Student: The binder covers a mostly helical surface of a phage gp6-like head-tail connector protein, where aromatic and aliphatic side chains lie among charged ones.

The target sequence is: MAEPNMKNEYSERFDQLRKNRVEMSFHKYGPAKTNFKDKLVDALKTHDLCIEKYKETKNTEYLVDAANYLMFEFMYPQLDGAYFKATDSDESAGTVGEAIGEWGL

The binder, a nanobody, starts as: QVQLVESGGGLVQAGGSLRLSCAASGLISELKGMAWFRRAPGKEREFVAAIILRNGNTYYADSVKGRFTISRDHAKNTVSLQMNSLRPEDTAVYYCAAERLSILPDVDRLEDYDYWGQGTRVTVSA

Predicted starting complex, target first:
């Protein structure tokens, strides 16, 4: 059974670019918690605008920016009723501890 | 849609001053930032100054820091560029631009700006 070549399946460069741009945004716009938990910035709308810009310009830097807005919505959900439940099944190995506790297992 | 109209360009001697204005109209509630760019003859457009509409923070190209000031009049939906101590190398067509994405790290990425004015010519003579 072949093992995945993680250089083909994962990008450390993409992650580093995301982190660098979060740092730049912090200095210009303040903490993510303030901007997203307090709903000063609509994270999902901003994500959608980044995707629109990627399609218009072909500049993949907008994909880096879009990924950060998904991360911010994950950290500080603005969608009412949002929650995290890991998939835990024979087909998927999720993070069972948190999900089991939440469901009374 | 958003329309941007620049005014205030002209001919001025080196060391002089000009004030450019940019009036925004239309669906301006979607705007997050406004900026000035310029294009000198034979060159690409370059960033001059930007203002973030939510918090009023301003940013300047190194070549204009201390000489140019971007400001806005919220009541009139205008953004202005006060240009002091003008030099011949400031000669360019100046463009007002506006974006819906000002919460991104860059203020000088041309591609972020959705709306552009027609430009106003500034000529600085020696």
């Amino acid at each position: 059974m072949a093992e995945p070549n993680m250089k083909n399946e994962y990008s450390e460069r993409f992650d580093q670019l995301r982190k660098n741009r979060v740092e730049m945004s912090f200095h210009k716009y303040g903490p993510a918690k303030t901007n997203f938990k307090d709903k000063l910035v609509d994270a999902l709308k901003t994500h959608d605008l980044c995707i629109e810009k990627y399609k218009e310009t072909k500049n993949t830097e907008y994909l880096v920016d879009a990924a950060n807005y998904l991360m911010f919505e994950f950290m500080y959900p603005q969608l009412d009723g949002a929650y995290f439940k890991a998939t835990d099944s024979d087909e998927s190995a999720g993070t069972v501890g948190e999900a089991i506790g939440e469901w009374g297992l | 849609q958003v329309q941007l109209v620049e005014s205030g360009g002209g001919l001025v001697q080196a060391g002089g001053s000009l004030r450019l204005s940019c009036a925004a109209s239309g669906l301006i509630s979607e705007l997050k930032g406004m900026a000035w760019f310029r294009r000198a003859p034979g060159k690409e457009r370059e960033f001059v100054a930007a203002i973030i509409l939510r918090n009023g923070n301003t940013y300047y190209a190194d070549s204009v820091k201390g000489r140019f000031t971007i400001s806005r009049d919220h009541a009139k939906n205008t953004v202005s560029l006060q240009m002091n101590s003008l030099r011949p190398e400031d000669t360019a067509v100046y463009y007002c631009a506006a974006e819906r994405l000002s919460i991104l790290p860059d203020v000088d990425r041309l591609e972020d700006y959705d709306y552009w004015g027609q430009g106003t010519r500034v000529t600085v003579s020696a």

How should I judge replacements in it?

Tutor: Compare each mutant with the parent sequence, meaning the best design so far. All structures and outcomes here are computed predictions about the interface, not measurements. Numbering runs sequentially along each chain and follows no antibody scheme.

Student: The binder's R109, in CDR3, forms salt bridges with target E61 and D65, rests against Y62 and sits near the like-charged R21. What does R109H do?

Tutor: It comes out behind in the prediction. The mutant cannot be placed reliably on the target, so its contacts are unknown. Histidine is shorter and mostly neutral, and probably cannot sustain the salt bridges.

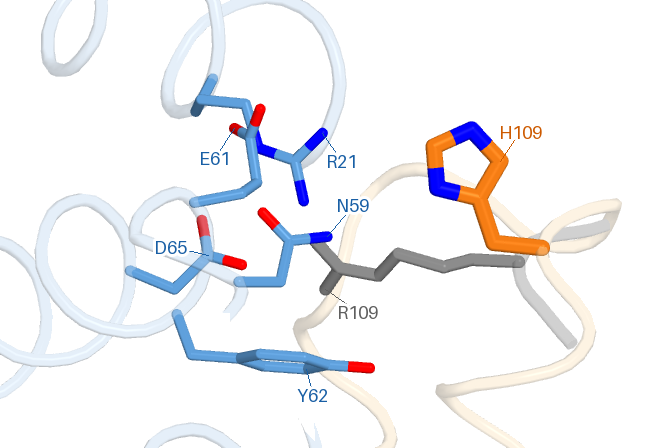
R109H is shown near target R21, E61, Y62 and D65, with the old side chain gray, the new one orange and target residues blue. Each close-up shows one of several predicted models, with close polar atoms joined by dashes; some don't hold up in repeat predictions, and the text doesn't count them.

Student: Also in CDR3, I103 touches target Y29, V41 and Y69, and its backbone hydrogen-bonds to Y69. What about I103F?

Tutor: This mutant comes out ahead and becomes the parent sequence. The ring meets target S25, Y29, A32, N35, F36, Y69 and F72, while the backbone bonds to S25. A larger, flat side chain seems to fill this aromatic pocket more completely.

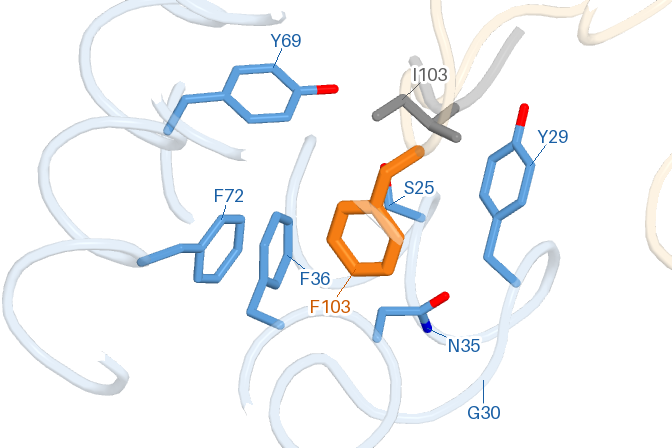
I103F is shown among target S25, Y29, F36, Y69 and F72.

Student: The binder's P105 lies against target R21 and M24, with a backbone hydrogen bond to K28. How does P105L fare?

Tutor: The prediction puts it behind. Leucine keeps those contacts and adds target S25, but binder N57 and S102 lose their hydrogen bonds to target K28 and Y69, and binder L101 leaves target K53. Proline may help hold CDR3 in shape.

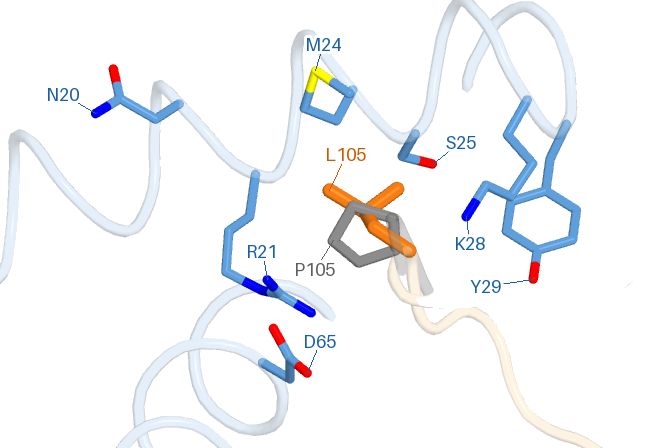
P105L appears beside target R21, M24, S25 and K28.

Student: Suppose binder R109, paired with target E61 and D65 and leaning on Y62, becomes aromatic through R109F?

Tutor: That comes out far behind, with no dependable bound arrangement. Phenylalanine could in principle stack on a tyrosine, but it offers the acidic pair no charge, which is the likely problem.

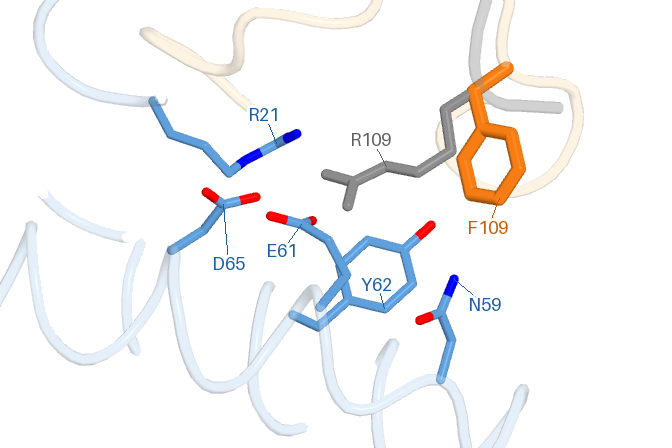
R109F is drawn with target E61, Y62 and D65.

Student: And R109V, which trades the same salt-bridging arginine for something small and branched?

Tutor: It too lands far behind in the prediction, and its position on the target is uncertain. Valine has neither the reach nor the charge of arginine, so ring bulk alone is unlikely to explain the earlier losses here.

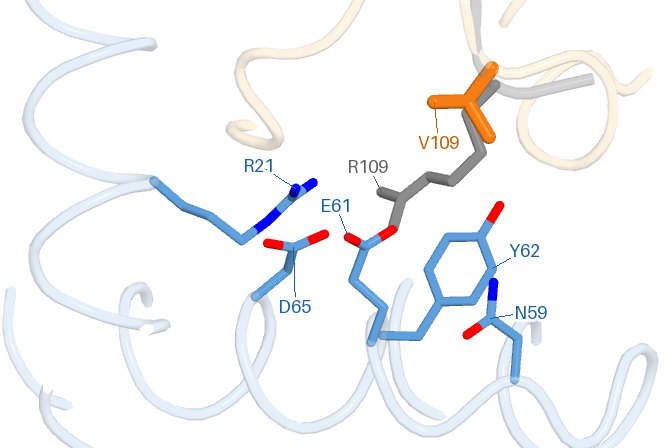
R109V is laid onto the earlier design's pose, near target E61, Y62 and D65.

Student: In CDR2, R54 hydrogen-bonds to target N35 and touches L40. What happens with R54W?

Tutor: The mutant comes out behind. Tryptophan still touches target L40 but drops the bond to N35, and binder N57, S102 and F103 also lose hydrogen bonds. Arginine's flexible, polar tip probably suits this spot better than a broad ring.

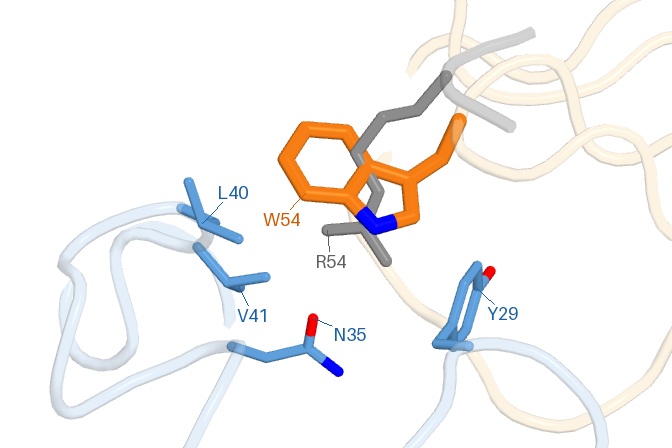
R54W is shown beside target Y29, N35 and L40.

Student: Back at binder R109, with its links to target E61, D65 and Y62, what does R109Y give?

Tutor: A mutant far behind the parent sequence, with no trustworthy placement. Tyrosine's hydroxyl can donate a hydrogen bond, but that is apparently no substitute for a positive charge between carboxylates.

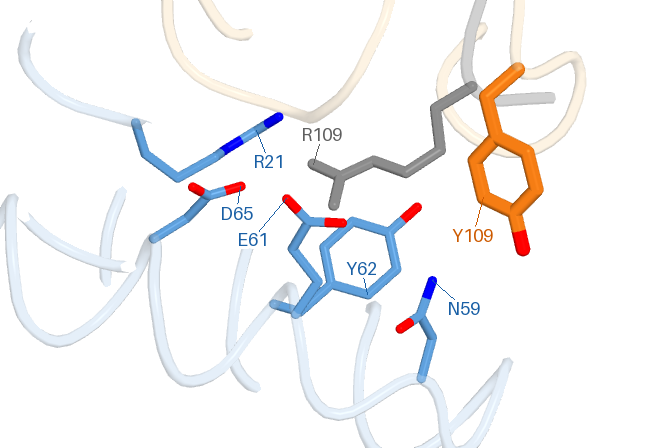
R109Y appears with target R21, E61, Y62 and D65.

Student: L101 in CDR3 sits against target L49 and K53. How does L101Q compare?

Tutor: It falls behind in the prediction. Glutamine stays on target L49 and bonds to T46, but leaves K53. Binder R54, N57 and S102 lose contacts too. The new bond seemingly does not repay the loss of leucine's nonpolar fit.

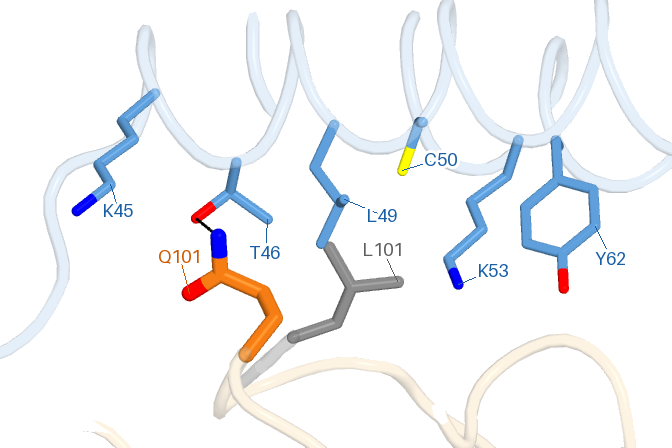
L101Q is drawn near target T46, L49 and K53.

Student: The parent sequence now carries F103, and its R109 still bridges to target E61 and D65. What does R109H do in this setting?

Tutor: Here it comes out far behind, again without a reliable pose. The fuller aromatic pocket does not appear to make up for removing those salt bridges.

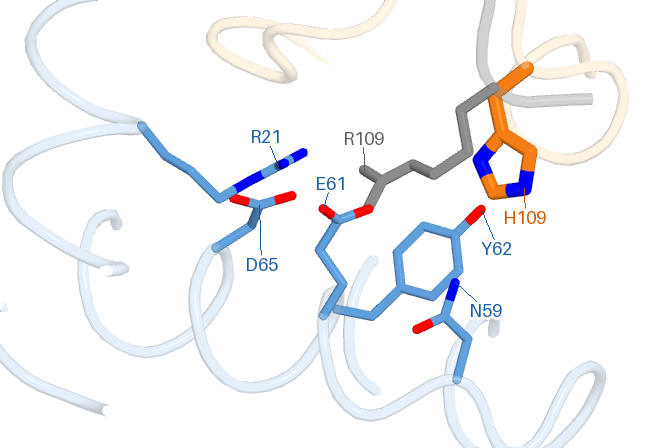
R109H is shown next to target E61, Y62 and D65.

Student: What about R54F, where the binder's arginine bonds to target N35 and contacts L40?

Tutor: The prediction has it behind. Contact with target L40 survives and the N35 bond disappears. With no other contacts changing, that missing bond is a plausible cause.

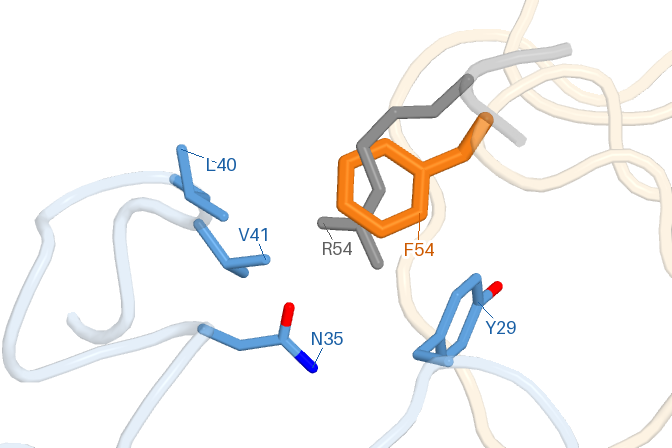
R54F appears near target Y29, N35 and L40.

Student: L104 in CDR3 rests on target D65 and Y69. What comes of L104Q?

Tutor: It comes out ahead and is carried forward with I103F. Glutamine still lies against both target residues and now hydrogen-bonds to them. Elsewhere, binder E30 gains a salt bridge to target K45, while binder L101 loses target K53. An amide probably suits the nearby carboxylate and hydroxyl better than leucine, which cannot bond to either through its side chain.

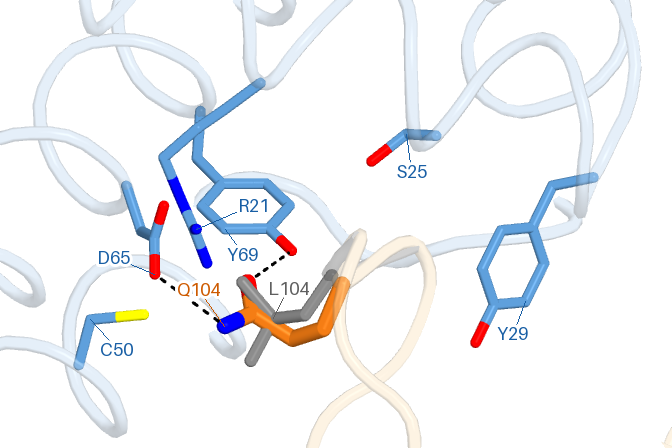
L104Q is shown among target S25, Y29, D65 and Y69.

Student: That leaves binder L101 touching only target L49. How does L101W do?

Tutor: Far behind is where the prediction puts it. Tryptophan reaches target T46, L49, C50 and K53, and binder N55 and P105 gain contacts. However, the binder's E30 salt bridge goes, and its R54 and R100 come away from target L40 and L49, respectively. The big ring may win its contacts by displacing the rest of the binder.

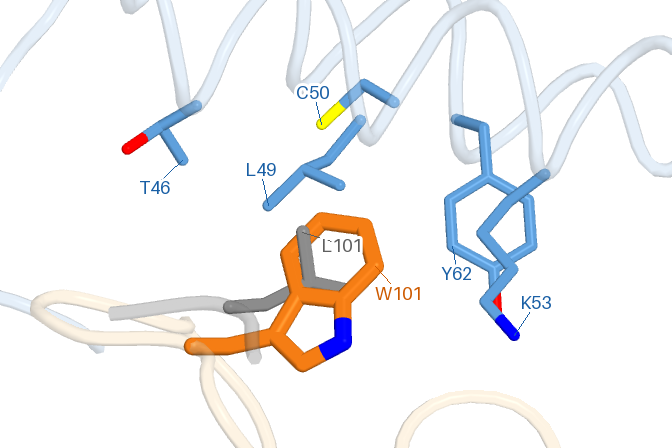
L101W is drawn with target T46, L49, C50 and K53.

Student: And P105F, replacing the proline that meets target R21 and M24 and bonds through its backbone to K28?

Tutor: It comes out about level, so the parent sequence stays. The ring touches target R21, V22, S25, D65, N68 and Y69, giving up M24 and K28. Binder Q104 gains bonds to target S25, but binder E30, I52 and N57 lose contacts. The gains and losses appear to cancel.

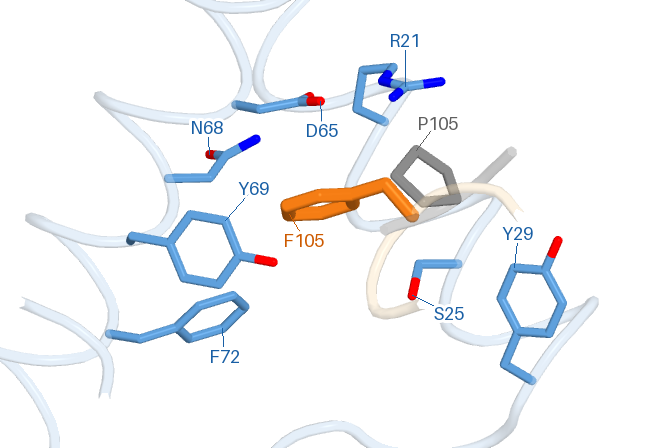
P105F appears among target R21, S25, D65, N68 and Y69.

Student: With Q104 in the binder, R54 still engages target N35 and L40. What does R54W do now?

Tutor: This time it comes out far behind. Tryptophan leaves both partners for target Y29. Binder Q104 gains a backbone bond to that tyrosine but loses its hold on target D65, and the binder's E30 salt bridge breaks. The disturbance seems to spread well beyond CDR2.

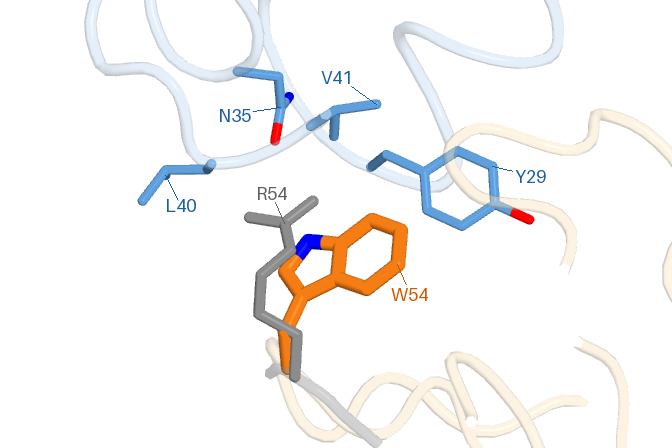
R54W is drawn near target Y29, N35, L40 and V41.

Student: E111 in CDR3 touches target T57 and Y62, hydrogen-bonds to N59, and makes backbone bonds to K53 and Y62. What about E111A?

Tutor: The mutant moves ahead in the prediction, and A111 joins the parent sequence. Alanine keeps only the backbone bond to target K53. Binder N55 gains a bond to the backbone of target K28, and binder Q104 sits less snugly on target D65. These contacts do not readily explain the gain, though removing a negative charge near the target's acidic residues might help.

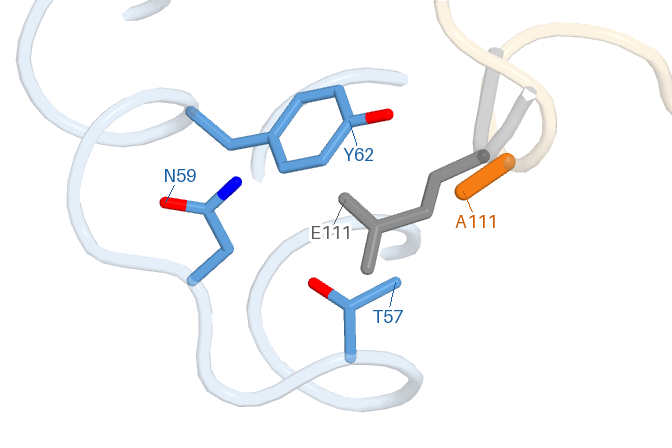
E111A is shown beside target T57, N59 and Y62.

Student: I52 in CDR2 lies against target Y29. How does I52F turn out?

Tutor: It comes out behind. Phenylalanine meets the same tyrosine, binder Q104 gains a backbone bond to it, and binder N55 loses its bond to target K28. The ring finds no new partner and may nudge CDR2 aside.

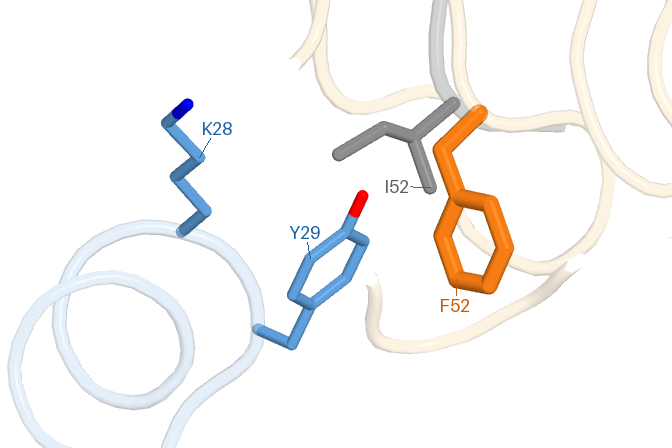
I52F appears with target K28 and Y29.

Student: Binder F103 now contacts target S25, Y29, A32, N35, F36, V41 and F72, with backbone bonds to S25 and Y69. What does F103R do?

Tutor: It drops far behind in the prediction. Arginine keeps most of those neighbours and hydrogen-bonds to target S25 and the backbone of G30, but loses F72, and several contacts shift elsewhere. Burying a charge in a largely nonpolar pocket with no acidic partner probably costs more than the bonds return.

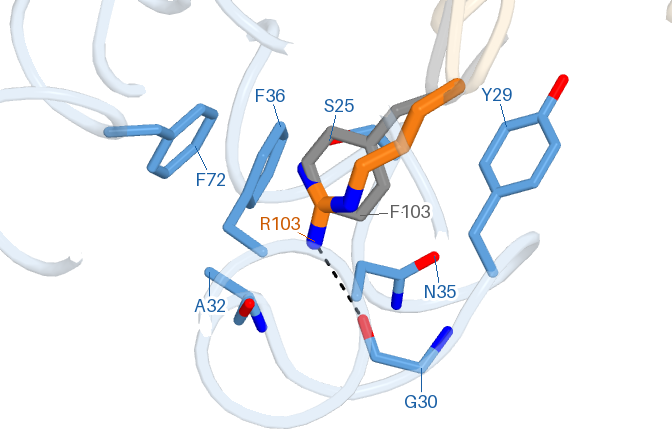
F103R is shown among target S25, Y29, G30, F36 and F72.

Student: Next door in the binder, S102 touches target V41 and bonds through its backbone to Y69. What about S102G?

Tutor: The two come out roughly even, and serine stays. Glycine keeps the backbone bond but loses target V41. Binder R54 and L101 gain hydrogen bonds to target Y29 and T46, while binder R100 loses its salt bridge to target E52. The backbone may matter more than the side chain here.

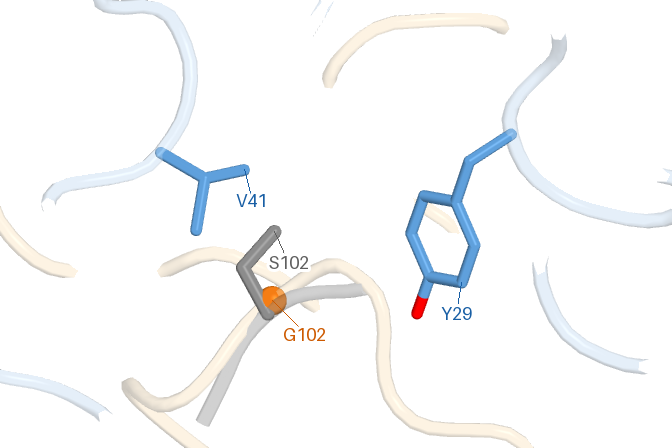
S102G is drawn beside target Y29 and V41.

Student: Which design is best overall?

Tutor: The one carrying I103F, L104Q and E111A. It comes out far ahead of the starting design, and its interface is predicted with confidence.

Its sequence is: QVQLVESGGGLVQAGGSLRLSCAASGLISELKGMAWFRRAPGKEREFVAAIILRNGNTYYADSVKGRFTISRDHAKNTVSLQMNSLRPEDTAVYYCAAERLSFQPDVDRLADYDYWGQGTRVTVSA

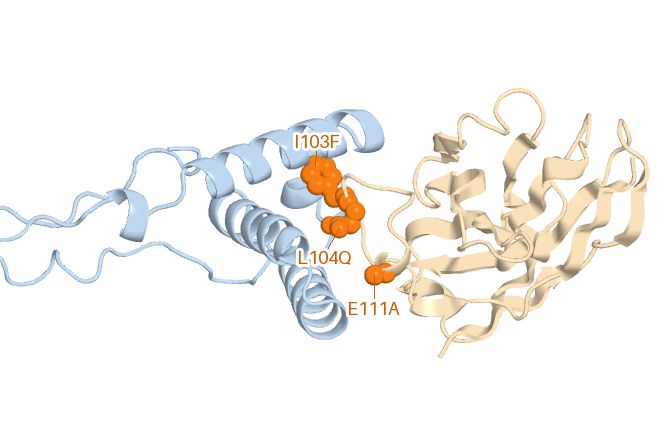
The whole final complex is shown with the target pale blue, the binder pale orange and the side chains that differ from the start as orange spheres.

Student: So what does this target want from a binder?

Tutor: The predictions favor an interface carried mainly by CDR3. At binder position 103 they favor phenylalanine, filling the pocket lined by target Y29, F36 and F72. At 109 they favor arginine, long and positive enough to pair with target E61 and D65; histidine, phenylalanine, valine and tyrosine all fall behind. Glutamine at 104 supplies hydrogen bonds to target D65 and Y69, and alanine does better than glutamate at 111.

Around that core, the predictions favor keeping the binder's aliphatic I52 and L101 against target Y29 and L49, and its R54 bonded to target N35. The binder tolerates glycine at 102 and phenylalanine at 105 without gain, though leucine at 105 sets it back. They argue against burying a charge at 103, removing the charge at 109, or putting large rings at 52, 54 and 101. On this surface, extra contacts seem to help only when their chemistry matches and the rest of the interface stays largely in place.